Antibody Fv mutants against a PadR domain protein

The target was a transcription regulator PadR N-terminal domain-containing protein from Bacillales.

Target sequence: MPRNDTIELGELTDSMLYILLALTEARHGYLIMQFVEELTNGRIKIGPASMYTIIKKLVNAQLIDPIDGDGKQKRYVITGQGRALVAEDLKRRQAIVDDARFILDGEGHR

Starting Fv, numbered sequentially along each chain: VH: QVQLVQSGAEVKKPGASVKVSCKAFGYTFTSYGMHWVRQAPGQGLEWVGWIHIRGDVTNYAQKFQGRVTMTRDTSISTAYMELSRLRSDDTAVYYCARSPILTFTLDIWGQGTMVTVSS VL: DIQMTQSPSSVSASVGDRVTIACRASESINKLLNWYQQRPGKAPQLLIYAASNLESGVPSRFSGSGSGTDFTLTINSLQPEDFATYYCQQAFSSRLTFGGGTKLEIK

Predicted structure:
């Protein structure tokens, strides 16, 4: 049975999100892992097996493309669809932060 | 005034290379990507490729792979496109166009640079 | 690469007419489609982004619609300055492609 390879709003994990952000520039797999670890000061460490599993999912969902197709080490880059989903996911996460602040600041009972 | 100003027209022989420049004014150059689009005389628009503001060369149209190099110099807010092994069918107006980081919407275009390749 | 097919390739119309231009993608691009206007001898200008959003400064007589593979640009009450060539462009993949263009000529 064919799988649905679509990744919907709210289905981006933190690791998927950071890999998409790293791929706003074309990168080889090793540089993706390095970028994410450095950006997050070690909070997010993605091992090679996990990273390539996520890469496969993102390619199948048309959120990233491979771009070195002549037998050399593959690079990946985010697609327009991937950029759009990141933008929507950031809006979703910001709304959650806003809701949490509203409740925790005690304003929800007025 | 946000604008992109391109280098002047070029006449080249087949087999030569051309490097077109695109200088940005009135916005934060590193906050946008830069695309290159060409238009042969009497023809439609053809995307050549783009460069991410902070990265290495990112992506070219397949027909230009191996012949085009896109670079930038952030110290002078200038993007470059170099096309090598020119042929007569590379004769076109070459445009630079910027896009926001999170979209591929070409919101500001340069005036165009005519490149003529003739024997 | 995603192929974009525009139709018609040219259309003749009179000032005041309503004109509709079609753009079809070879696969679904959701709403990630832009429209550009190019007047003779000039660089293209963005008209519409994400299928239906007017760029700042674009007259309201322009509108866009569609999702998936089929999109339209509509010009209501054609004005003299609207005689130009119109291009669609998909923003869905990592490699952009344009439609072949639709030349709008005065009748």

All structures and changes in binding described here were predictions, and none came from measurement.

With VH L102I, in CDR-H3, the predicted association with the target deteriorated. Neither the starting design nor this mutant could be placed reliably on the target, so there were no contacts to explain the difference. The starting design remained the incumbent, the best design so far.

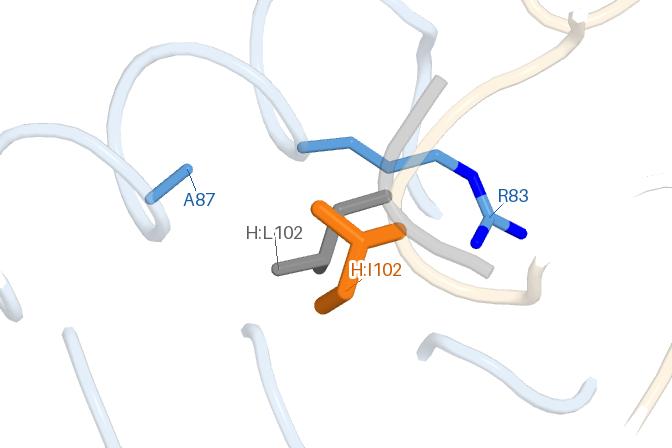
VH L102I near target R83 and A87, with the old side chain in gray, the new one in orange and target residues in blue. These views use one predicted model apiece and draw its polar contacts as dashes; the text counts only contacts that most of the models share.

Once VL F92K was introduced into CDR-L3, binding was expected to decrease relative to the incumbent. The mutation exchanged an aromatic ring for a flexible, positively charged side chain, but with both complexes uncertain, the loss could not be traced to any contact. It was dropped.

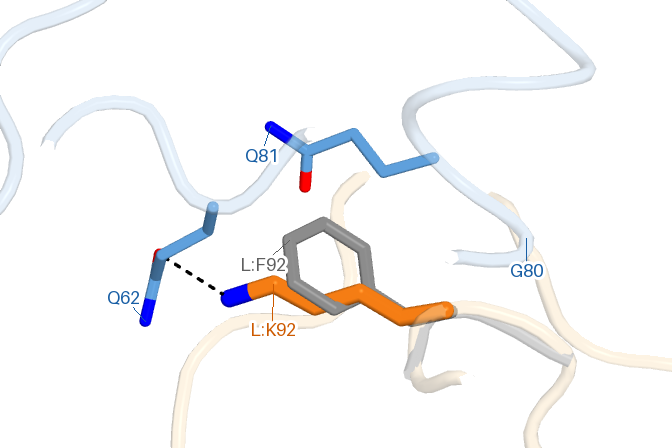
VL F92K with target Q62, G80 and Q81.

The VH H52A mutant showed improved binding in the prediction. The Fv now had a well-defined position on the target, with the alanine, in CDR-H2, just grazing target T24 and E25. Since alanine made so little contact, the gain may have come from removing a histidine too bulky for the site. This mutant became the incumbent.

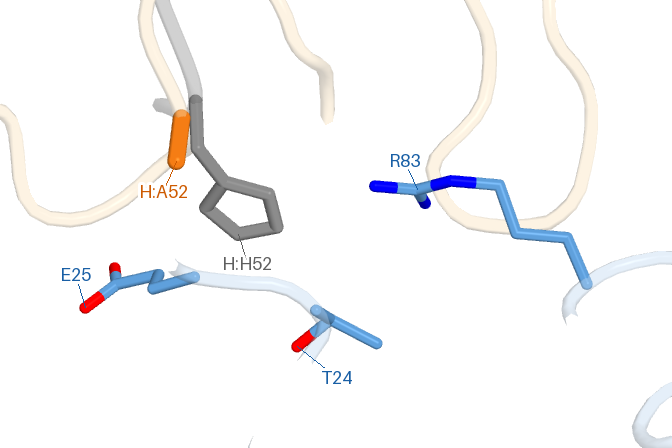
VH H52A with target T24, E25 and R83.

What VL S94Q did to predicted binding was reduce it sharply. In the incumbent, this CDR-L3 serine hydrogen-bonded to target D65 and lay against both D65 and T79. With glutamine, no dependable binding mode emerged. Glutamine can also donate hydrogen bonds, so its extra length was the likely problem. Serine was kept.

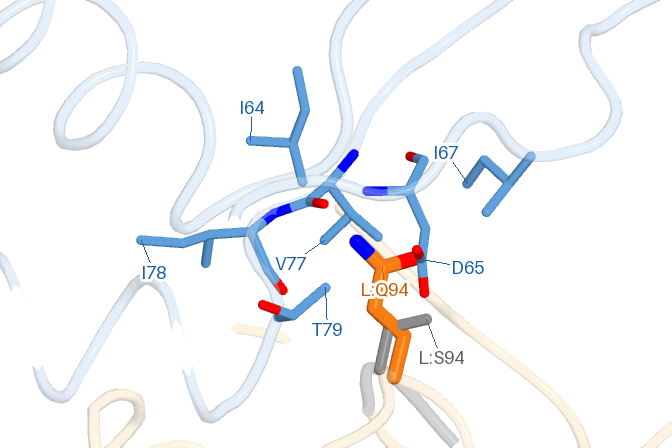
VL S94Q laid onto the incumbent's pose, with target D65, T79 and their neighbours.

The affinity of the VL F92L mutant was estimated to be far lower than the incumbent's. The phenylalanine had rested against target Q62 and Q81 while its backbone hydrogen-bonded to the backbone of target G80 and Q81. Leucine left the placement of the Fv uncertain and was rejected. Taken with the earlier lysine, this suggested that the broad, flat ring mattered and that hydrophobicity alone was not enough.

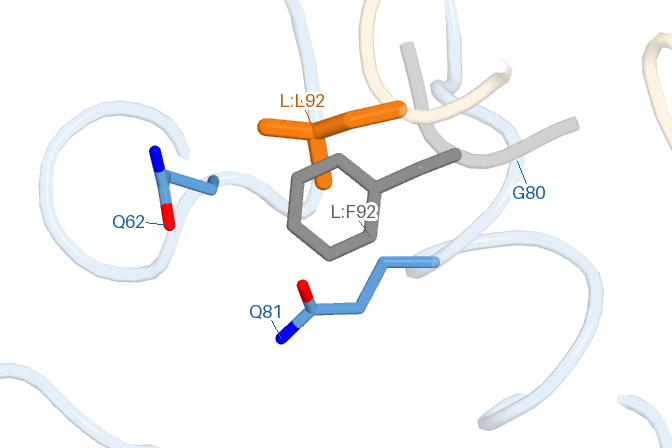
VL F92L with target Q62, G80 and Q81.

With VL L32Y, the modelled association deteriorated severely. The leucine, in CDR-L1, had fitted against target Q81 and A84 on a helix, whereas the mutant had no reliable position. The longer, more rigid tyrosine may not have had room against that helix. Leucine stayed.

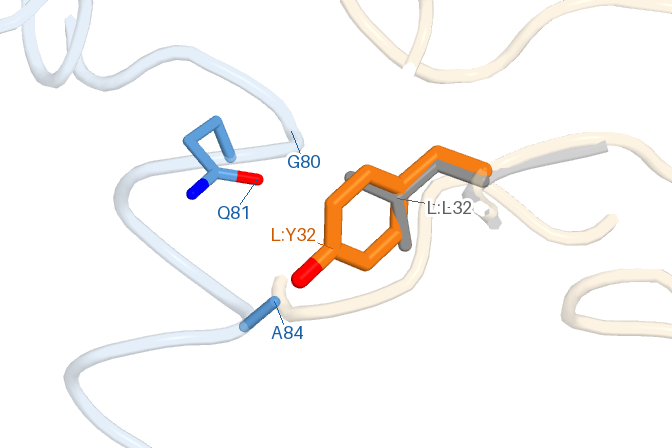
VL L32Y laid onto the incumbent's pose, with target G80, Q81 and A84.

Once VH T103W was made in CDR-H3, binding was expected to stay about level with the incumbent. Threonine had only brushed target R83. Tryptophan packed against target A84 and A87, but VH F104 lost its contact with target G80. The gain and loss may have cancelled, and the mutation was not carried forward.

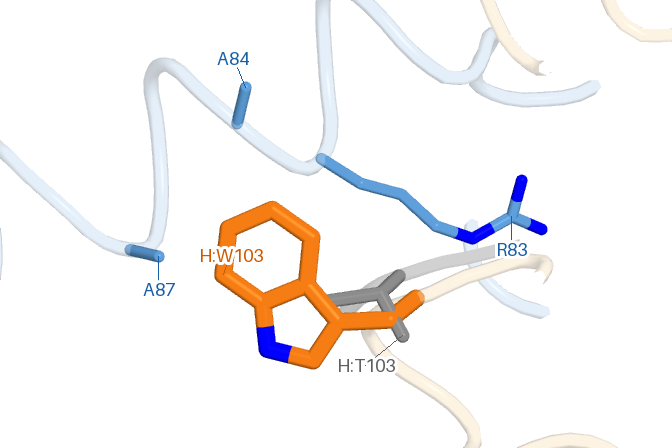
VH T103W with target R83, A84 and A87.

The VH A52N mutant showed reduced binding in the prediction. Alanine had lightly touched target T24 and E25, and asparagine kept only a slight contact with E25. VH R54 gained a salt bridge to that glutamate, but the negative VH D56 also came close to it, and VH F104 again left target G80. Charge repulsion and lost packing may have outweighed the salt bridge. Alanine, the smallest of the three residues compared here, was retained.

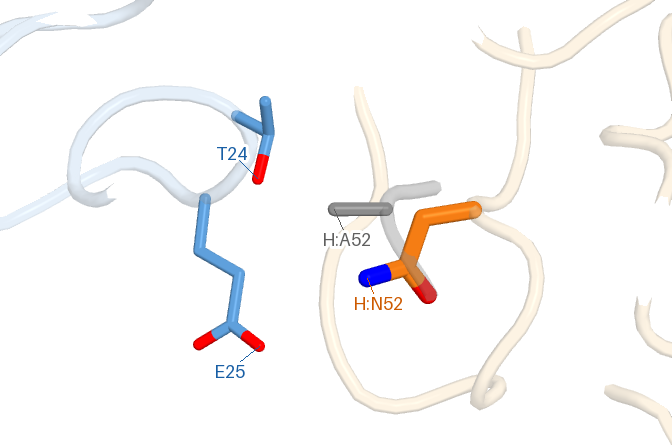
VH A52N with target T24 and E25.

The computed effect of VL N30R was to reduce binding. The CDR-L1 asparagine had formed a hydrogen bond with target Q81, while arginine merely lay against it. The short amide was probably better placed to pair with the glutamine, and the incumbent stood.

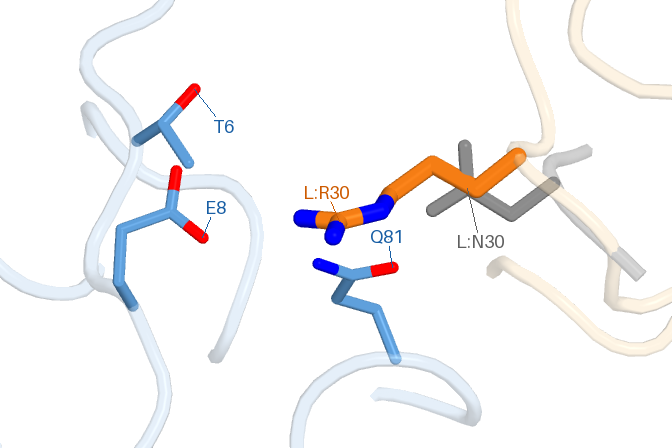
VL N30R with target T6, E8 and Q81.

The VL L32G mutant's affinity was estimated to be far below that of the incumbent. Glycine removed the side chain that had covered target Q81 and A84, and the complex could no longer be modelled with confidence. Lost packing, perhaps with a looser loop, was a plausible cause. The mutation was discarded.

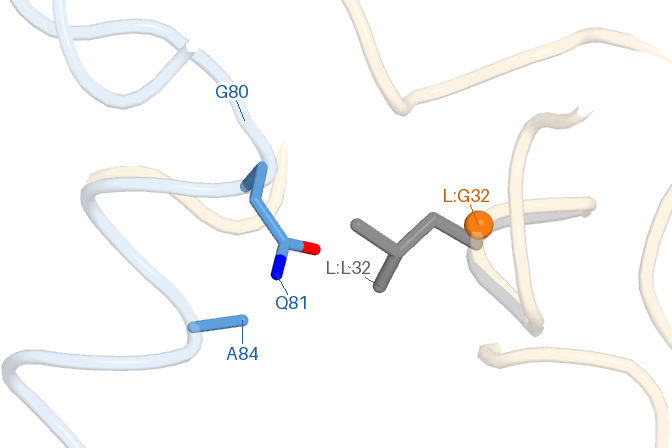
VL L32G laid onto the incumbent's pose, with target G80, Q81 and A84.

With VH T103S, the predicted association improved. Serine, like threonine, made only a glancing contact with target R83, but VH L102 gained packing against target V86 and VH R54 formed a salt bridge with target E25. The benefit therefore seemed indirect, perhaps from a small shift in how the loops sat. The new incumbent was VH H52A + T103S.

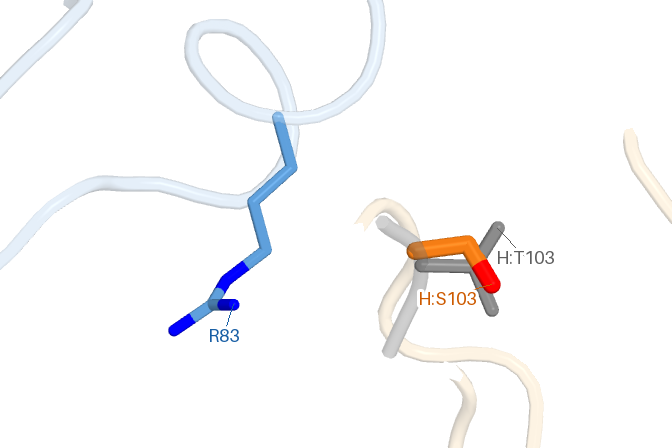
VH T103S with target R83.

Once VL L32S was added, binding was expected to fall steeply relative to the incumbent. The leucine's contacts with target Q81 and A84 again gave way to an uncertain complex, and the mutation was dropped. With tyrosine, glycine and serine all strongly disfavored, the site appeared to need a nonpolar side chain of about leucine's size.

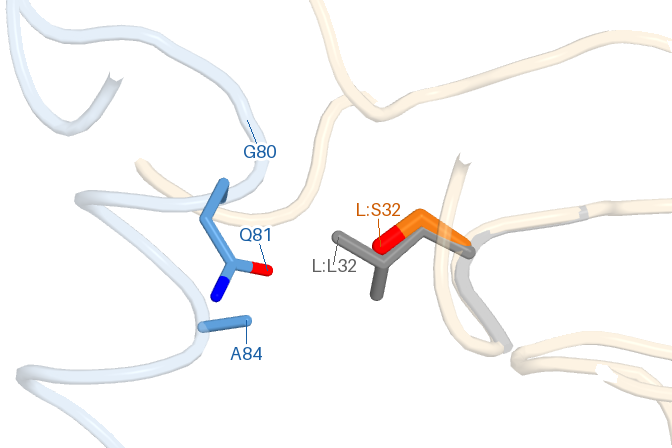
VL L32S laid onto the incumbent's pose, with target G80, Q81 and A84.

The VH V57S mutant showed greatly improved binding in the prediction. The CDR-H2 valine had leaned on target E25 and R27, offering a nonpolar side chain to two charged residues. Serine packed against target E25 and A26 and hydrogen-bonded to both, reaching A26 through its backbone. Nearby, the backbones of VH G55 and T58 gained hydrogen bonds to target E25 and R75 respectively, and VH W50 exchanged its contact with target R83 for one with V77. VH R54 lost its packing and salt bridge with target E25. A small hydroxyl side chain apparently let the loop settle into a hydrogen-bond network worth more than those lost contacts. The mutation joined the incumbent.

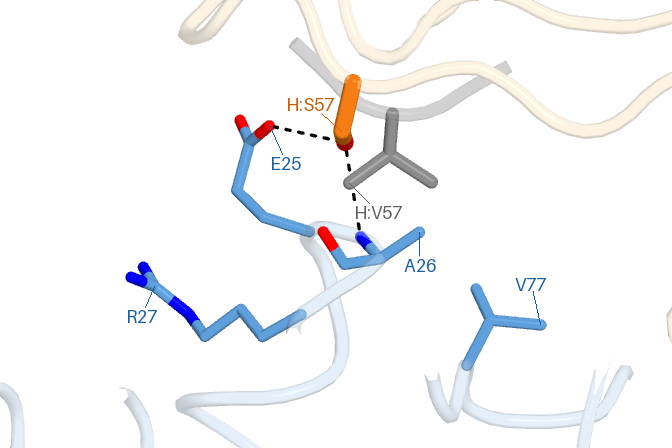
VH V57S with target E25, A26, R27 and V77.

What VH G55R did to modelled binding was reduce it greatly. Arginine kept the glycine's backbone hydrogen bond to target E25 and added packing and a salt bridge there, but it also brought a positive charge close to target R27. Although VH A52 gained packing against target E25, VH S57 lost its hydrogen bond to that residue and its packing against target A26, and VH W50 parted from target V77. Repulsion and the disturbed network probably cost more than the salt bridge returned. Glycine was kept.

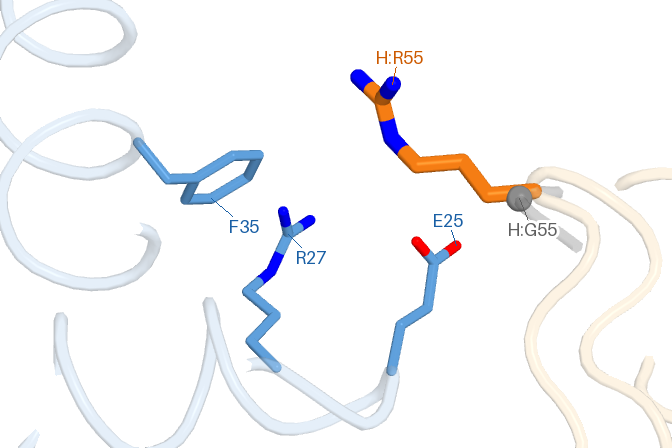
VH G55R with target E25, R27 and F35.

The affinity of the VH S103Q mutant was estimated to be close to the incumbent's. Glutamine, like serine, scarcely reached target R83, and the incumbent was unchanged. Because the larger residue did about as well, small size alone could not account for serine's earlier advantage over threonine.

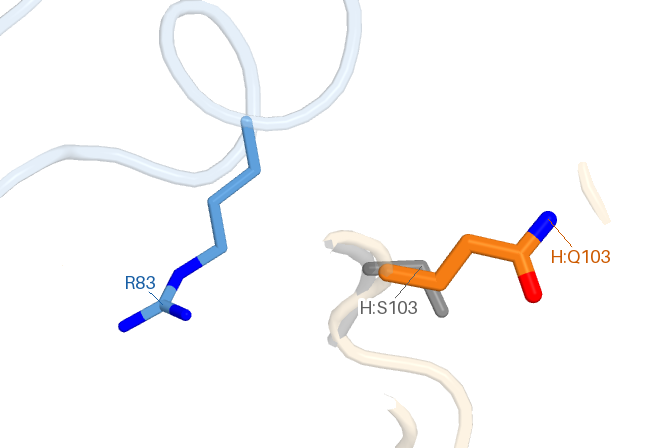
VH S103Q with target R83.

With VH L102Y, the predicted association seemed to hold. Leucine had lain across target R83, V86 and A87, whereas tyrosine met A87 and L90 farther along the helix. One patch of packing apparently substituted for another, and leucine was retained.

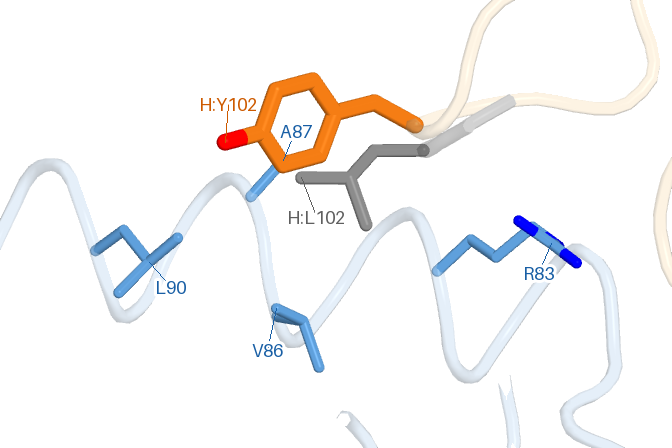
VH L102Y with target R83, V86, A87 and L90.

The best design overall was VH H52A + V57S + T103S, with VL unchanged. It was predicted to bind far better than the starting Fv, and its interface was modelled with confidence.

Final sequence: VH: QVQLVQSGAEVKKPGASVKVSCKAFGYTFTSYGMHWVRQAPGQGLEWVGWIAIRGDSTNYAQKFQGRVTMTRDTSISTAYMELSRLRSDDTAVYYCARSPILSFTLDIWGQGTMVTVSS VL: DIQMTQSPSSVSASVGDRVTIACRASESINKLLNWYQQRPGKAPQLLIYAASNLESGVPSRFSGSGSGTDFTLTINSLQPEDFATYYCQQAFSSRLTFGGGTKLEIK

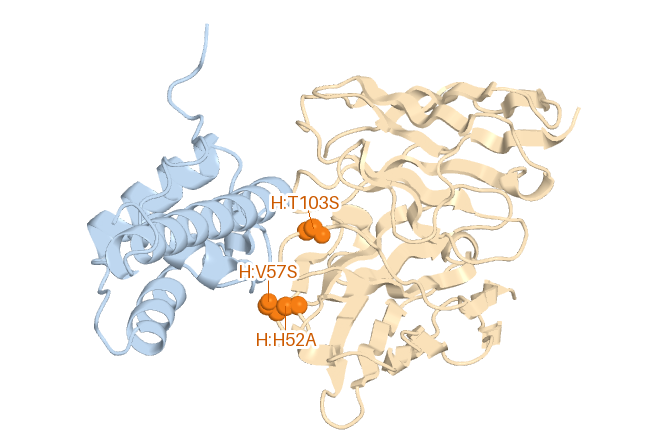
The whole final complex, with the target in pale blue, the Fv in pale orange and the side chains that differ from the start as orange spheres.

Against this target, the predictions favored a closely fitted VL around target G80 and Q81. That meant a short hydrogen-bonding amide at VL N30, a medium-sized aliphatic side chain at VL L32 and an aromatic ring at VL F92, with the backbones of VL F92 and S93 paired to the target's. A small hydroxyl at VL S94 suited target D65. Every mutation tried at VL 30, 32, 92 and 94 lowered predicted binding.

In VH, the predictions favored small CDR-H2 residues facing target T24 to A26: alanine at 52, glycine at 55 and especially a hydrogen-bonding serine at 57. VH W50, T58 and N59 extended the interface to target V77, R75 and I67 respectively, while VH I101, L102 and F104 gathered around target R83. Leucine or tyrosine served at VH 102, although isoleucine fared worse in the starting design, and serine or glutamine served at VH 103. The changes to avoid were extra bulk at VH 52 or 55 and charges placed near like charges at target E25 and R27. A salt bridge to target E25 was a poor guide to predicted binding, which was best when CDR-H2 met that residue with hydrogen bonds.